Q: How does a nanobody grip a site that mixes an aromatic ring and small nonpolar side chains with acidic loops and polar backbone? The target is a protein CPL1-like domain-containing protein from Agaricomycetidae.

Target: MGLTACPITSASGPSGDFECLDTNNELESCGGCASIGQGLDCAAIEGAWNVGCEQGTCAVYTCIAGFRPSRDGKSCIAI

Starting nanobody: QVQLVETGGGLVQAGGSLRLSCAASGNIYSIILLGWFRQAPGKQRELVAAINRRLHPNYADSVKGRFTISRDNTKGSVYLQMNSLKPEDTAVYYCAALAASPGEPPEEYWGRGTQVTVSS

A model of the two together, with the target as the first chain:
């Protein structure tokens, strides 16, 4: 997967500025342009600490105390 | 390359308050998550509070309502306001960062820790 042109802080439709992101590996814009709601900010997953973006999918490796990573590795589950 | 330095630990009576500070230096713009871990003697280190770039916090249930994490993205600093302290909050508190530069995997960075002791 190559780079995706993602709008920067767009308010109402196309903005003047874009950034080139690798949405297959970008933690804060994983699987698409998070700026337009078409990707995920892996760092916003509730309870997650050590996270990554792997081939456009968020991966959760560790969670805050009282939570554990889900079996599919995409979220934190309360214990 | 990120360096983290904690300050603000000390001895306080139960019911008291402390404010921990953590100053980040180096490539602070690569920092995605900042957090506070603690480790009491004979226990595993645990993450008690974390905060992302958009200032959204997460708390362990054991500190929720008593601790407040905050972050200044401009200074590269993170803070932990600890109120209503209990003897079970006694631990070494560590500032930690999850940082990622473009094209590189995320890395964790750690401070040296600051002792918090809550007397009964």
């Amino acid at each position: 997967m190559g780079l995706t042109a993602c709008p920067i802080t767009s308010a109402s439709g196309p903005s003047g500025d874009f950034e080139c992101l690798d949405t297959n590996n970008e933690l804060e814009s994983c699987g698409g342009c998070a700026s337009i709601g078409q990707g995920l900010d892996c760092a916003a997953i509730e309870g997650a600490w050590n996270v990554g973006c792997e081939q456009g999918t968020c991966a959760v490796y560790t969670c805050i105390a009282g939570f554990r990573p889900s079996r599919d590795g995409k979220s934190c589950i309360a214990i | 390359q990120v360096q983290l330095v904690e300050t603000g630990g000390g001895l306080v009576q139960a019911g008291g308050s402390l404010r921990l500070s953590c100053a980040a230096s180096g490539n602070i713009y690569s920092i995605i998550l900042l957090g506070w871990f603690r480790q009491a003697p004979g226990k595993q280190r645990e993450l008690v509070a974390a905060i992302n770039r958009r200032l959204h916090p997460n708390y362990a249930d054991s500190v929720k309502g008593r601790f407040t994490i905050s972050r200044d993205n401009t200074k590269g600093s993170v803070y932990l306001q600890m109120n209503s302290l209990k003897p079970e909050d006694t631990a070494v508190y560590y500032c930690a960062a999850l940082a990622a530069s473009p094209g590189e995997p995320p890395e964790e960075y750690w401070g040296r820790g600051t002792q918090v002791t809550v007397s009964s």

A: In the starting model, binder L33, F37, L47, A50 and A96 surround target W49, while binder arginines pair with nearby acids. All structures and outcomes here are computed predictions, not measurements. Numbering is sequential along each chain, and residues belong to the binder unless labelled as the target's.

Q: L33 in CDR1 rests against target A43 and W49. Would skipping L33Y mean missing a better predicted binder?

A: No, predicted binding falls sharply. The candidate has no reliable pose, though tyrosine may be too bulky beside the tryptophan.

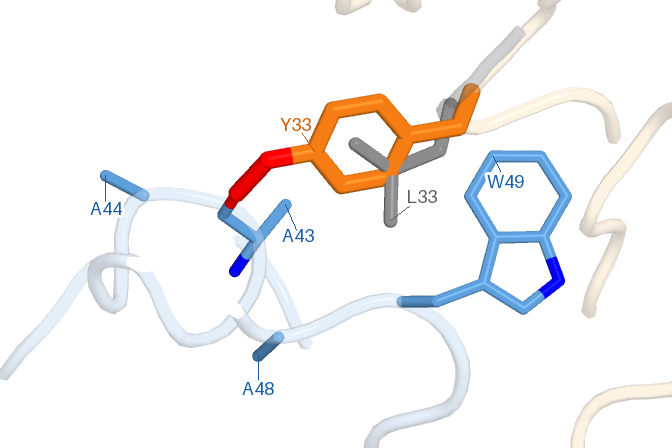
L33Y is shown with the old side chain gray, the new one orange, and target A43, A44, A48 and W49 blue. The close-ups each come from a single predicted structure, whose polar contacts are dashed; the text follows the consensus of the predictions, so the two can differ.

Q: N52 in CDR2 hydrogen-bonds to the backbone of target A43. Is N52Y predicted to bind more strongly?

A: No, far more weakly, and its placement is uncertain. A long phenol probably cannot reproduce the short amide's bond.

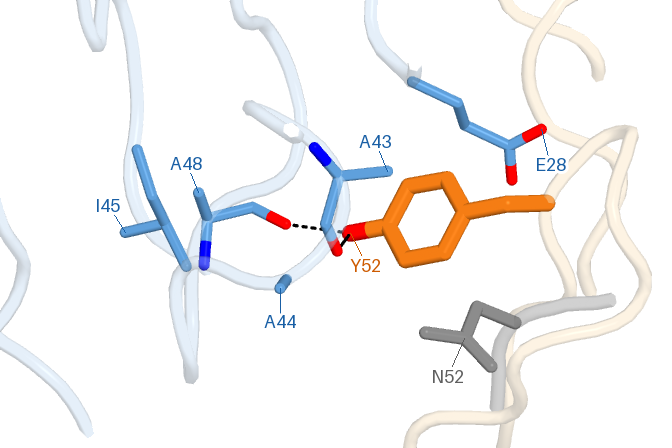
N52Y is shown near target E28, A43 and A44.

Q: A100 in CDR3 grazes target L27. Would A100P be expected to raise or lower binding?

A: Lower it greatly. No dependable contacts emerge to explain this; proline may distort the loop.

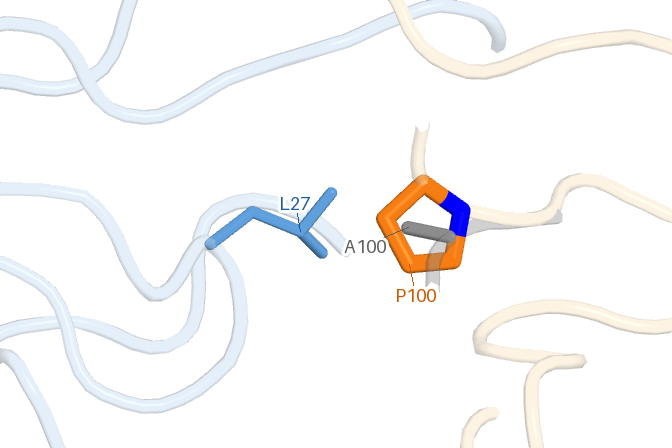
A100P is shown beside target L27.

Q: R53 in CDR2 lies against target E28 and forms a salt bridge with it. Do the predictions make R53N worth synthesizing?

A: No, it probably binds far worse, and no convincing pose appears. Asparagine presumably lacks the reach and charge to pair with that glutamate. The starting sequence remains the working design.

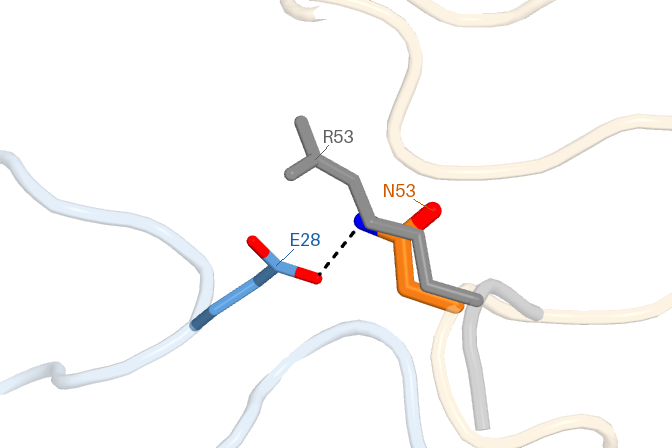
R53N is shown beside target E28.

Q: L33 contacts target A43 and W49, L34 brushes that tryptophan, and E108 in CDR3 hydrogen-bonds to target W49 and N50. Would dropping L33N+L34M+E108T cost me a better candidate?

A: Yes, it is predicted to bind better and becomes the working design. N33 and T108 both touch and hydrogen-bond to target W49, N33 through the target's backbone, while M34 stays peripheral. H56 gains a hydrogen bond to target E46, and L98 reaches the tryptophan. The fit around that ring may improve, but no single substitution can take credit.

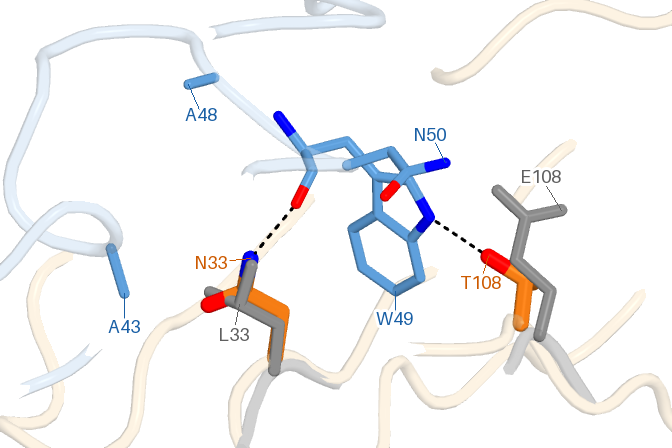
L33N and E108T are shown with target A43, A48, W49 and N50.

Q: N33 bonds to target W49's backbone, N52 now only skims target A43 and A44, and P106 in CDR3 leans on target L27. Is N33D+N52G+P106K stronger in the model?

A: No, much weaker, without a trustworthy pose. Burying aspartate's charge could be costly, though either other substitution might contribute.

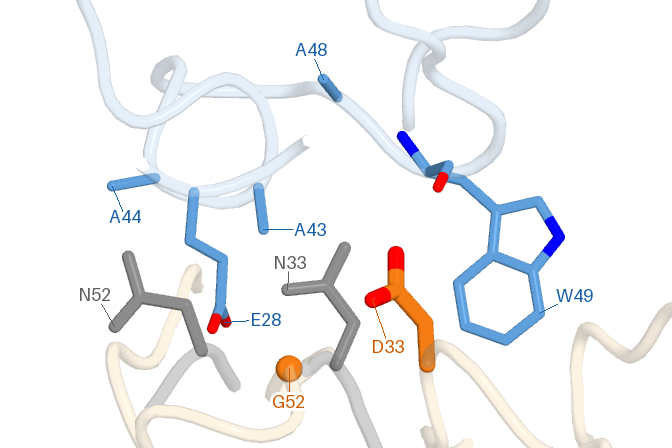
N33D and N52G are shown near target A43, A44 and W49.

Q: N33 and T108 hydrogen-bond to target W49, and R53 pairs with target E28. Which way should N33F+R53Y+T108F move predicted binding?

A: Steeply down, leaving the pose unresolved. Added rings may crowd the tryptophan, and tyrosine cannot keep the salt bridge.

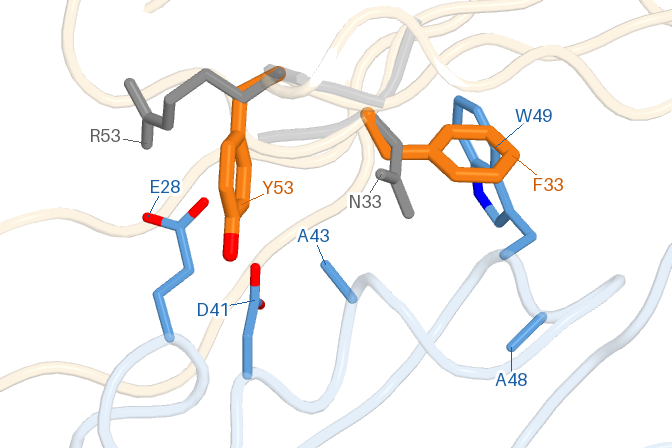
R53Y and N33F are laid onto the earlier design's pose near target E28, A43 and W49.

Q: N33 holds target W49's backbone, and L98 in CDR3 touches target W49 and N50. Is N33L+L98F worth making for tighter binding?

A: Likely so: predicted binding improves, and both substitutions carry forward. The restored leucine meets target A43 and W49, F98 spans target W49, N50 and V51, and N58 gains a hydrogen bond and packing with target E46. Broader nonpolar coverage plausibly helps, though the two effects are not separated.

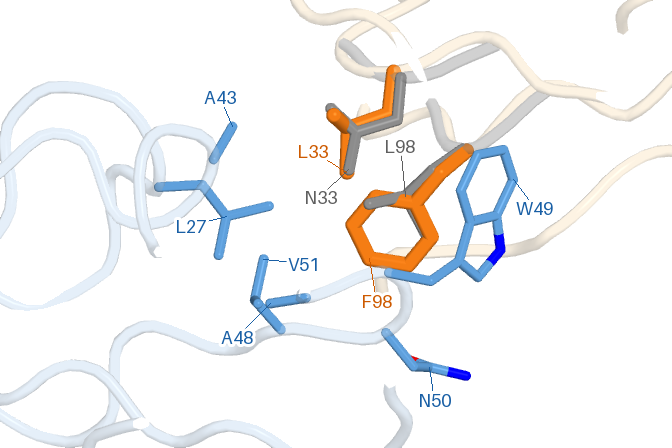
L98F and N33L are shown with target A43, W49, N50 and V51.

Q: H56 in CDR2 touches and hydrogen-bonds to target E46. Would I miss an improvement by omitting H56K?

A: No, predicted binding is about the same, so histidine stays. Lysine bonds to target A44's backbone instead, apparently an even trade.

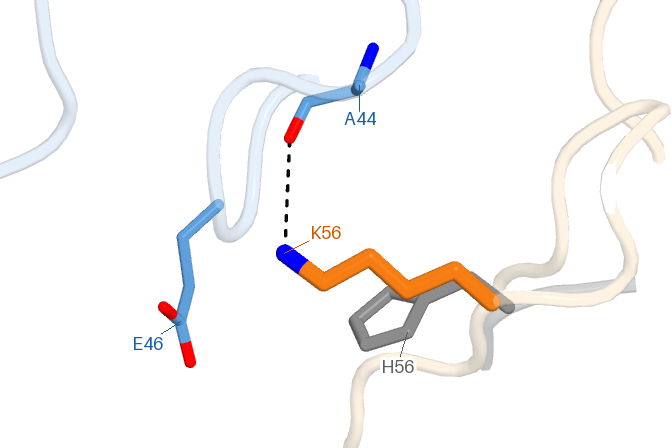
H56K is shown with target A44 and E46.

Q: N58 in CDR2 contacts target E46 and G47, hydrogen-bonding to the glutamate and the glycine's backbone. Is N58D a stronger predicted binder?

A: No, roughly equivalent, and it is not adopted. Aspartate keeps the packing and backbone bond but loses the bond to target E46, suggesting that one is dispensable.

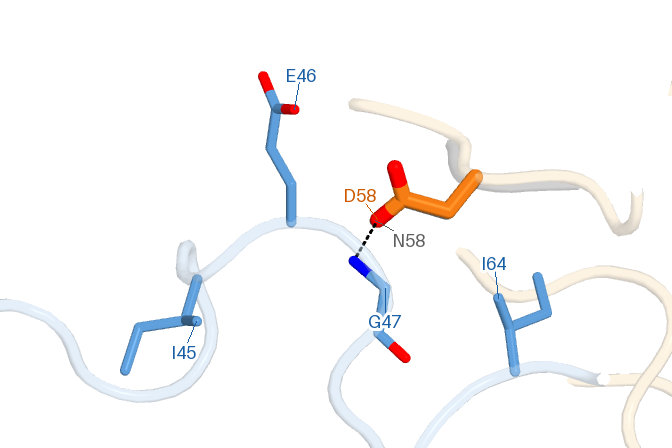
N58D is shown near target E46, G47 and I64.

Q: G35 in CDR1 hardly reaches target W49, while N58 bonds to target E46 and G47. Should I expect G35L+N58M to raise or lower binding?

A: Lower it substantially, with no credible pose predicted. Leucine might intrude on the tryptophan's space, and methionine would give up asparagine's hydrogen bonds.

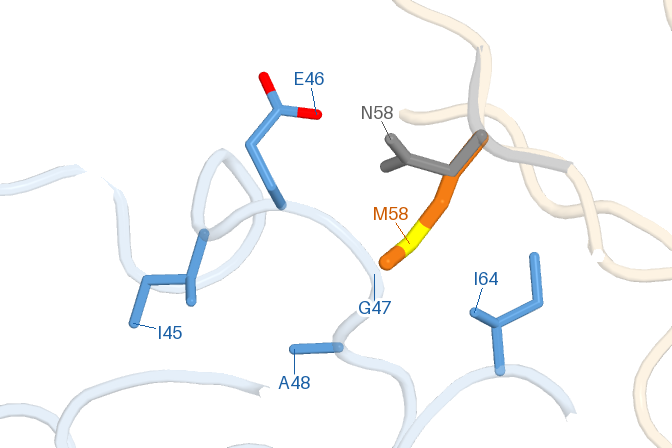
N58M is laid onto the earlier design's pose near target E46, G47 and I64.

Q: M34 grazes target W49, and N58 still holds target E46 and G47. Does M34W+N58Y merit synthesis?

A: No, it is predicted to bind worse. W34 stays marginal, Y58 lies against target G47 and I64 without either hydrogen bond, and R53 loses its packing against target E28. Those losses may outweigh the added aromatic contact.

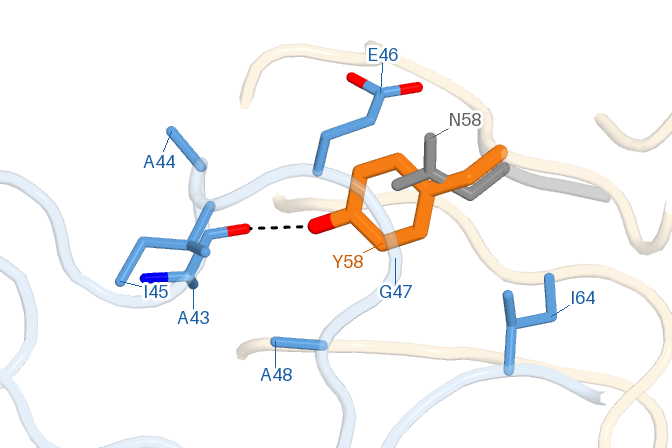
N58Y is shown near target E46, G47 and I64.

Q: L33 sits against target A43 and W49, and R54 in CDR2 now scarcely meets target D41. Would leaving out L33N+R54K forfeit a better candidate?

A: No, predicted binding declines. N33 touches target W49 and bonds to the backbone of target A48 and W49, while K54 forms a salt bridge with target D41. But neighbouring contacts shift: I32 moves from target E28 to target A43, and L47 from target W49 to target A65. The polar gains may not repay the disturbed packing.

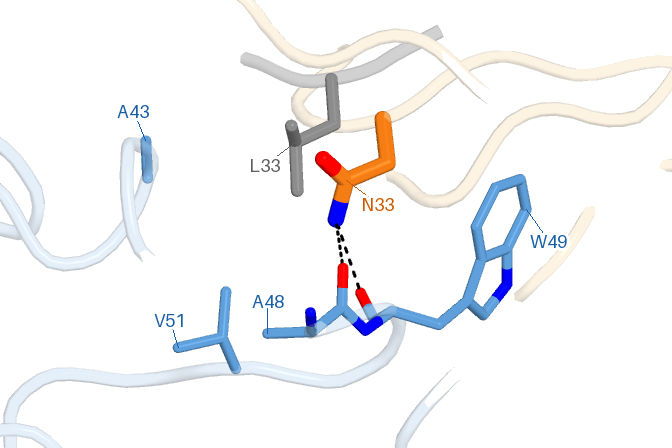
L33N is shown with target A43, A48, W49 and V51.

Q: Given R54's faint contact with target D41, is R54K alone predicted to beat the working design?

A: No, they are about equal, so arginine stays. The salt bridge forms again without evident benefit, which points to L33N as the previous candidate's likely liability.

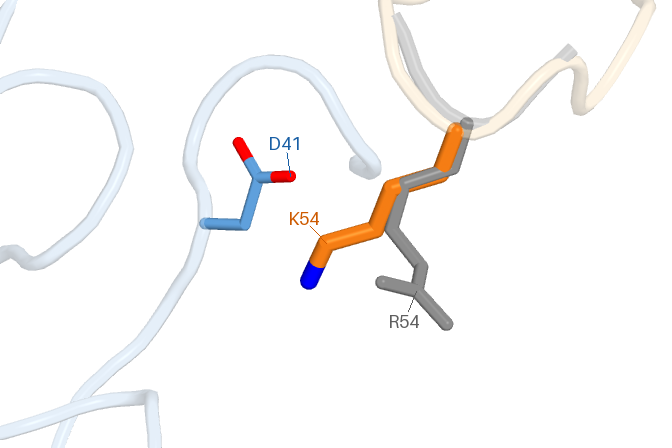
R54K is shown beside target D41.

Q: P106 rests on target L27. Would P106G be expected to strengthen or weaken binding?

A: Strengthen it, most likely, and it joins the working design. G106 only brushes target L27, but G103 gains a backbone hydrogen bond to target E26. Added flexibility may let CDR3 settle there, outweighing the loss of N52's bond to target A43 and N58's packing against target E46.

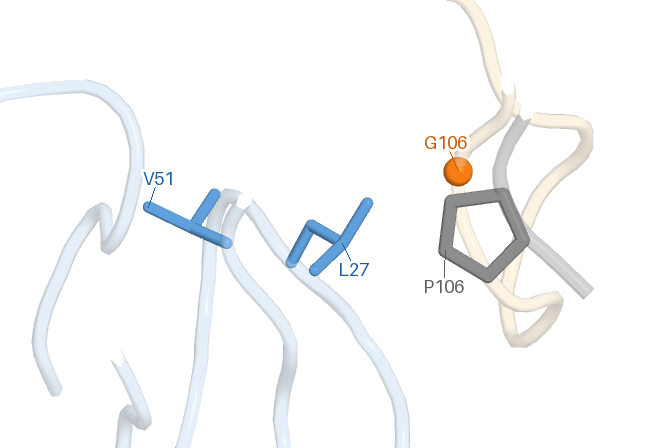
P106G is shown with target L27 and V51.

Q: L33 contacts target A43 and W49, and G103's backbone bonds to target E26. Is L33G+G103K worth synthesizing?

A: No, the model has it binding worse. G33 hardly meets the tryptophan, K103 finds no stable partner, and H56 loses packing against target E46, although R54 gains some against target D41. Losing either the leucine or the backbone bond could be responsible.

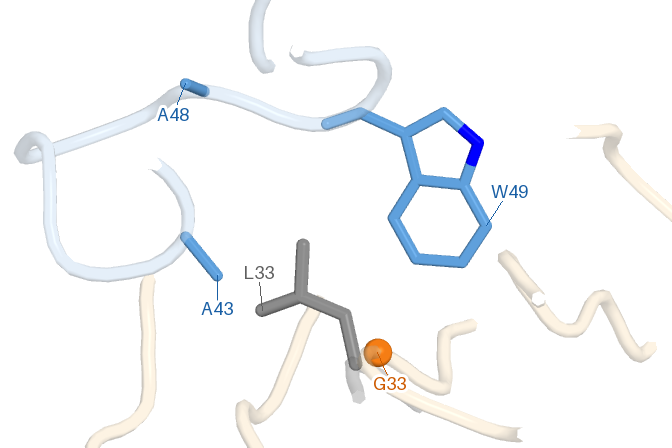
L33G is shown with target A43, A48 and W49.

Q: Which design comes out best overall?

A: The one carrying L34M+L98F+P106G+E108T. Its interface is confidently modelled, and its predicted binding is far better than the starting nanobody's.

Final sequence: QVQLVETGGGLVQAGGSLRLSCAASGNIYSIILMGWFRQAPGKQRELVAAINRRLHPNYADSVKGRFTISRDNTKGSVYLQMNSLKPEDTAVYYCAAFAASPGEPGETYWGRGTQVTVSS

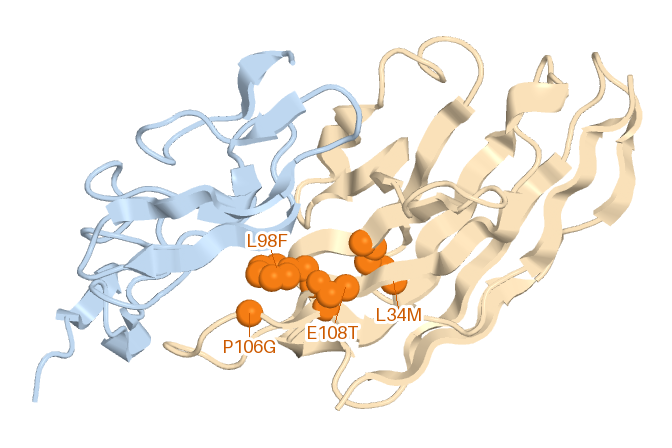
The whole final complex shows the target in pale blue and the binder in pale orange, with side chains that differ from the start as orange spheres.

Q: What does this target want from a binder?

A: The predictions favor a nonpolar cradle for target W49, built from leucines at 33 and 47, phenylalanines at 37 and 98, and alanines at 50 and 96, with T108 supplying a hydrogen bond. The evidence for M34, F98 and T108 comes only from combined substitutions.

Around that cradle, they favor I32 against target L27 and E28, positive R53 paired with target E28, and a short polar side chain at 58 for target G47's backbone. L47's backbone bonds to target A65, and glycine at 106 appears to help G103 reach target E26. Positions 54 and 56 tolerate lysine without gain.

They disfavor tyrosine at 33 or 52, proline at 100 and asparagine at 53. Less certainly, they also argue against bulk at 35 or 58 and against giving up leucine at 33 once F98 is present.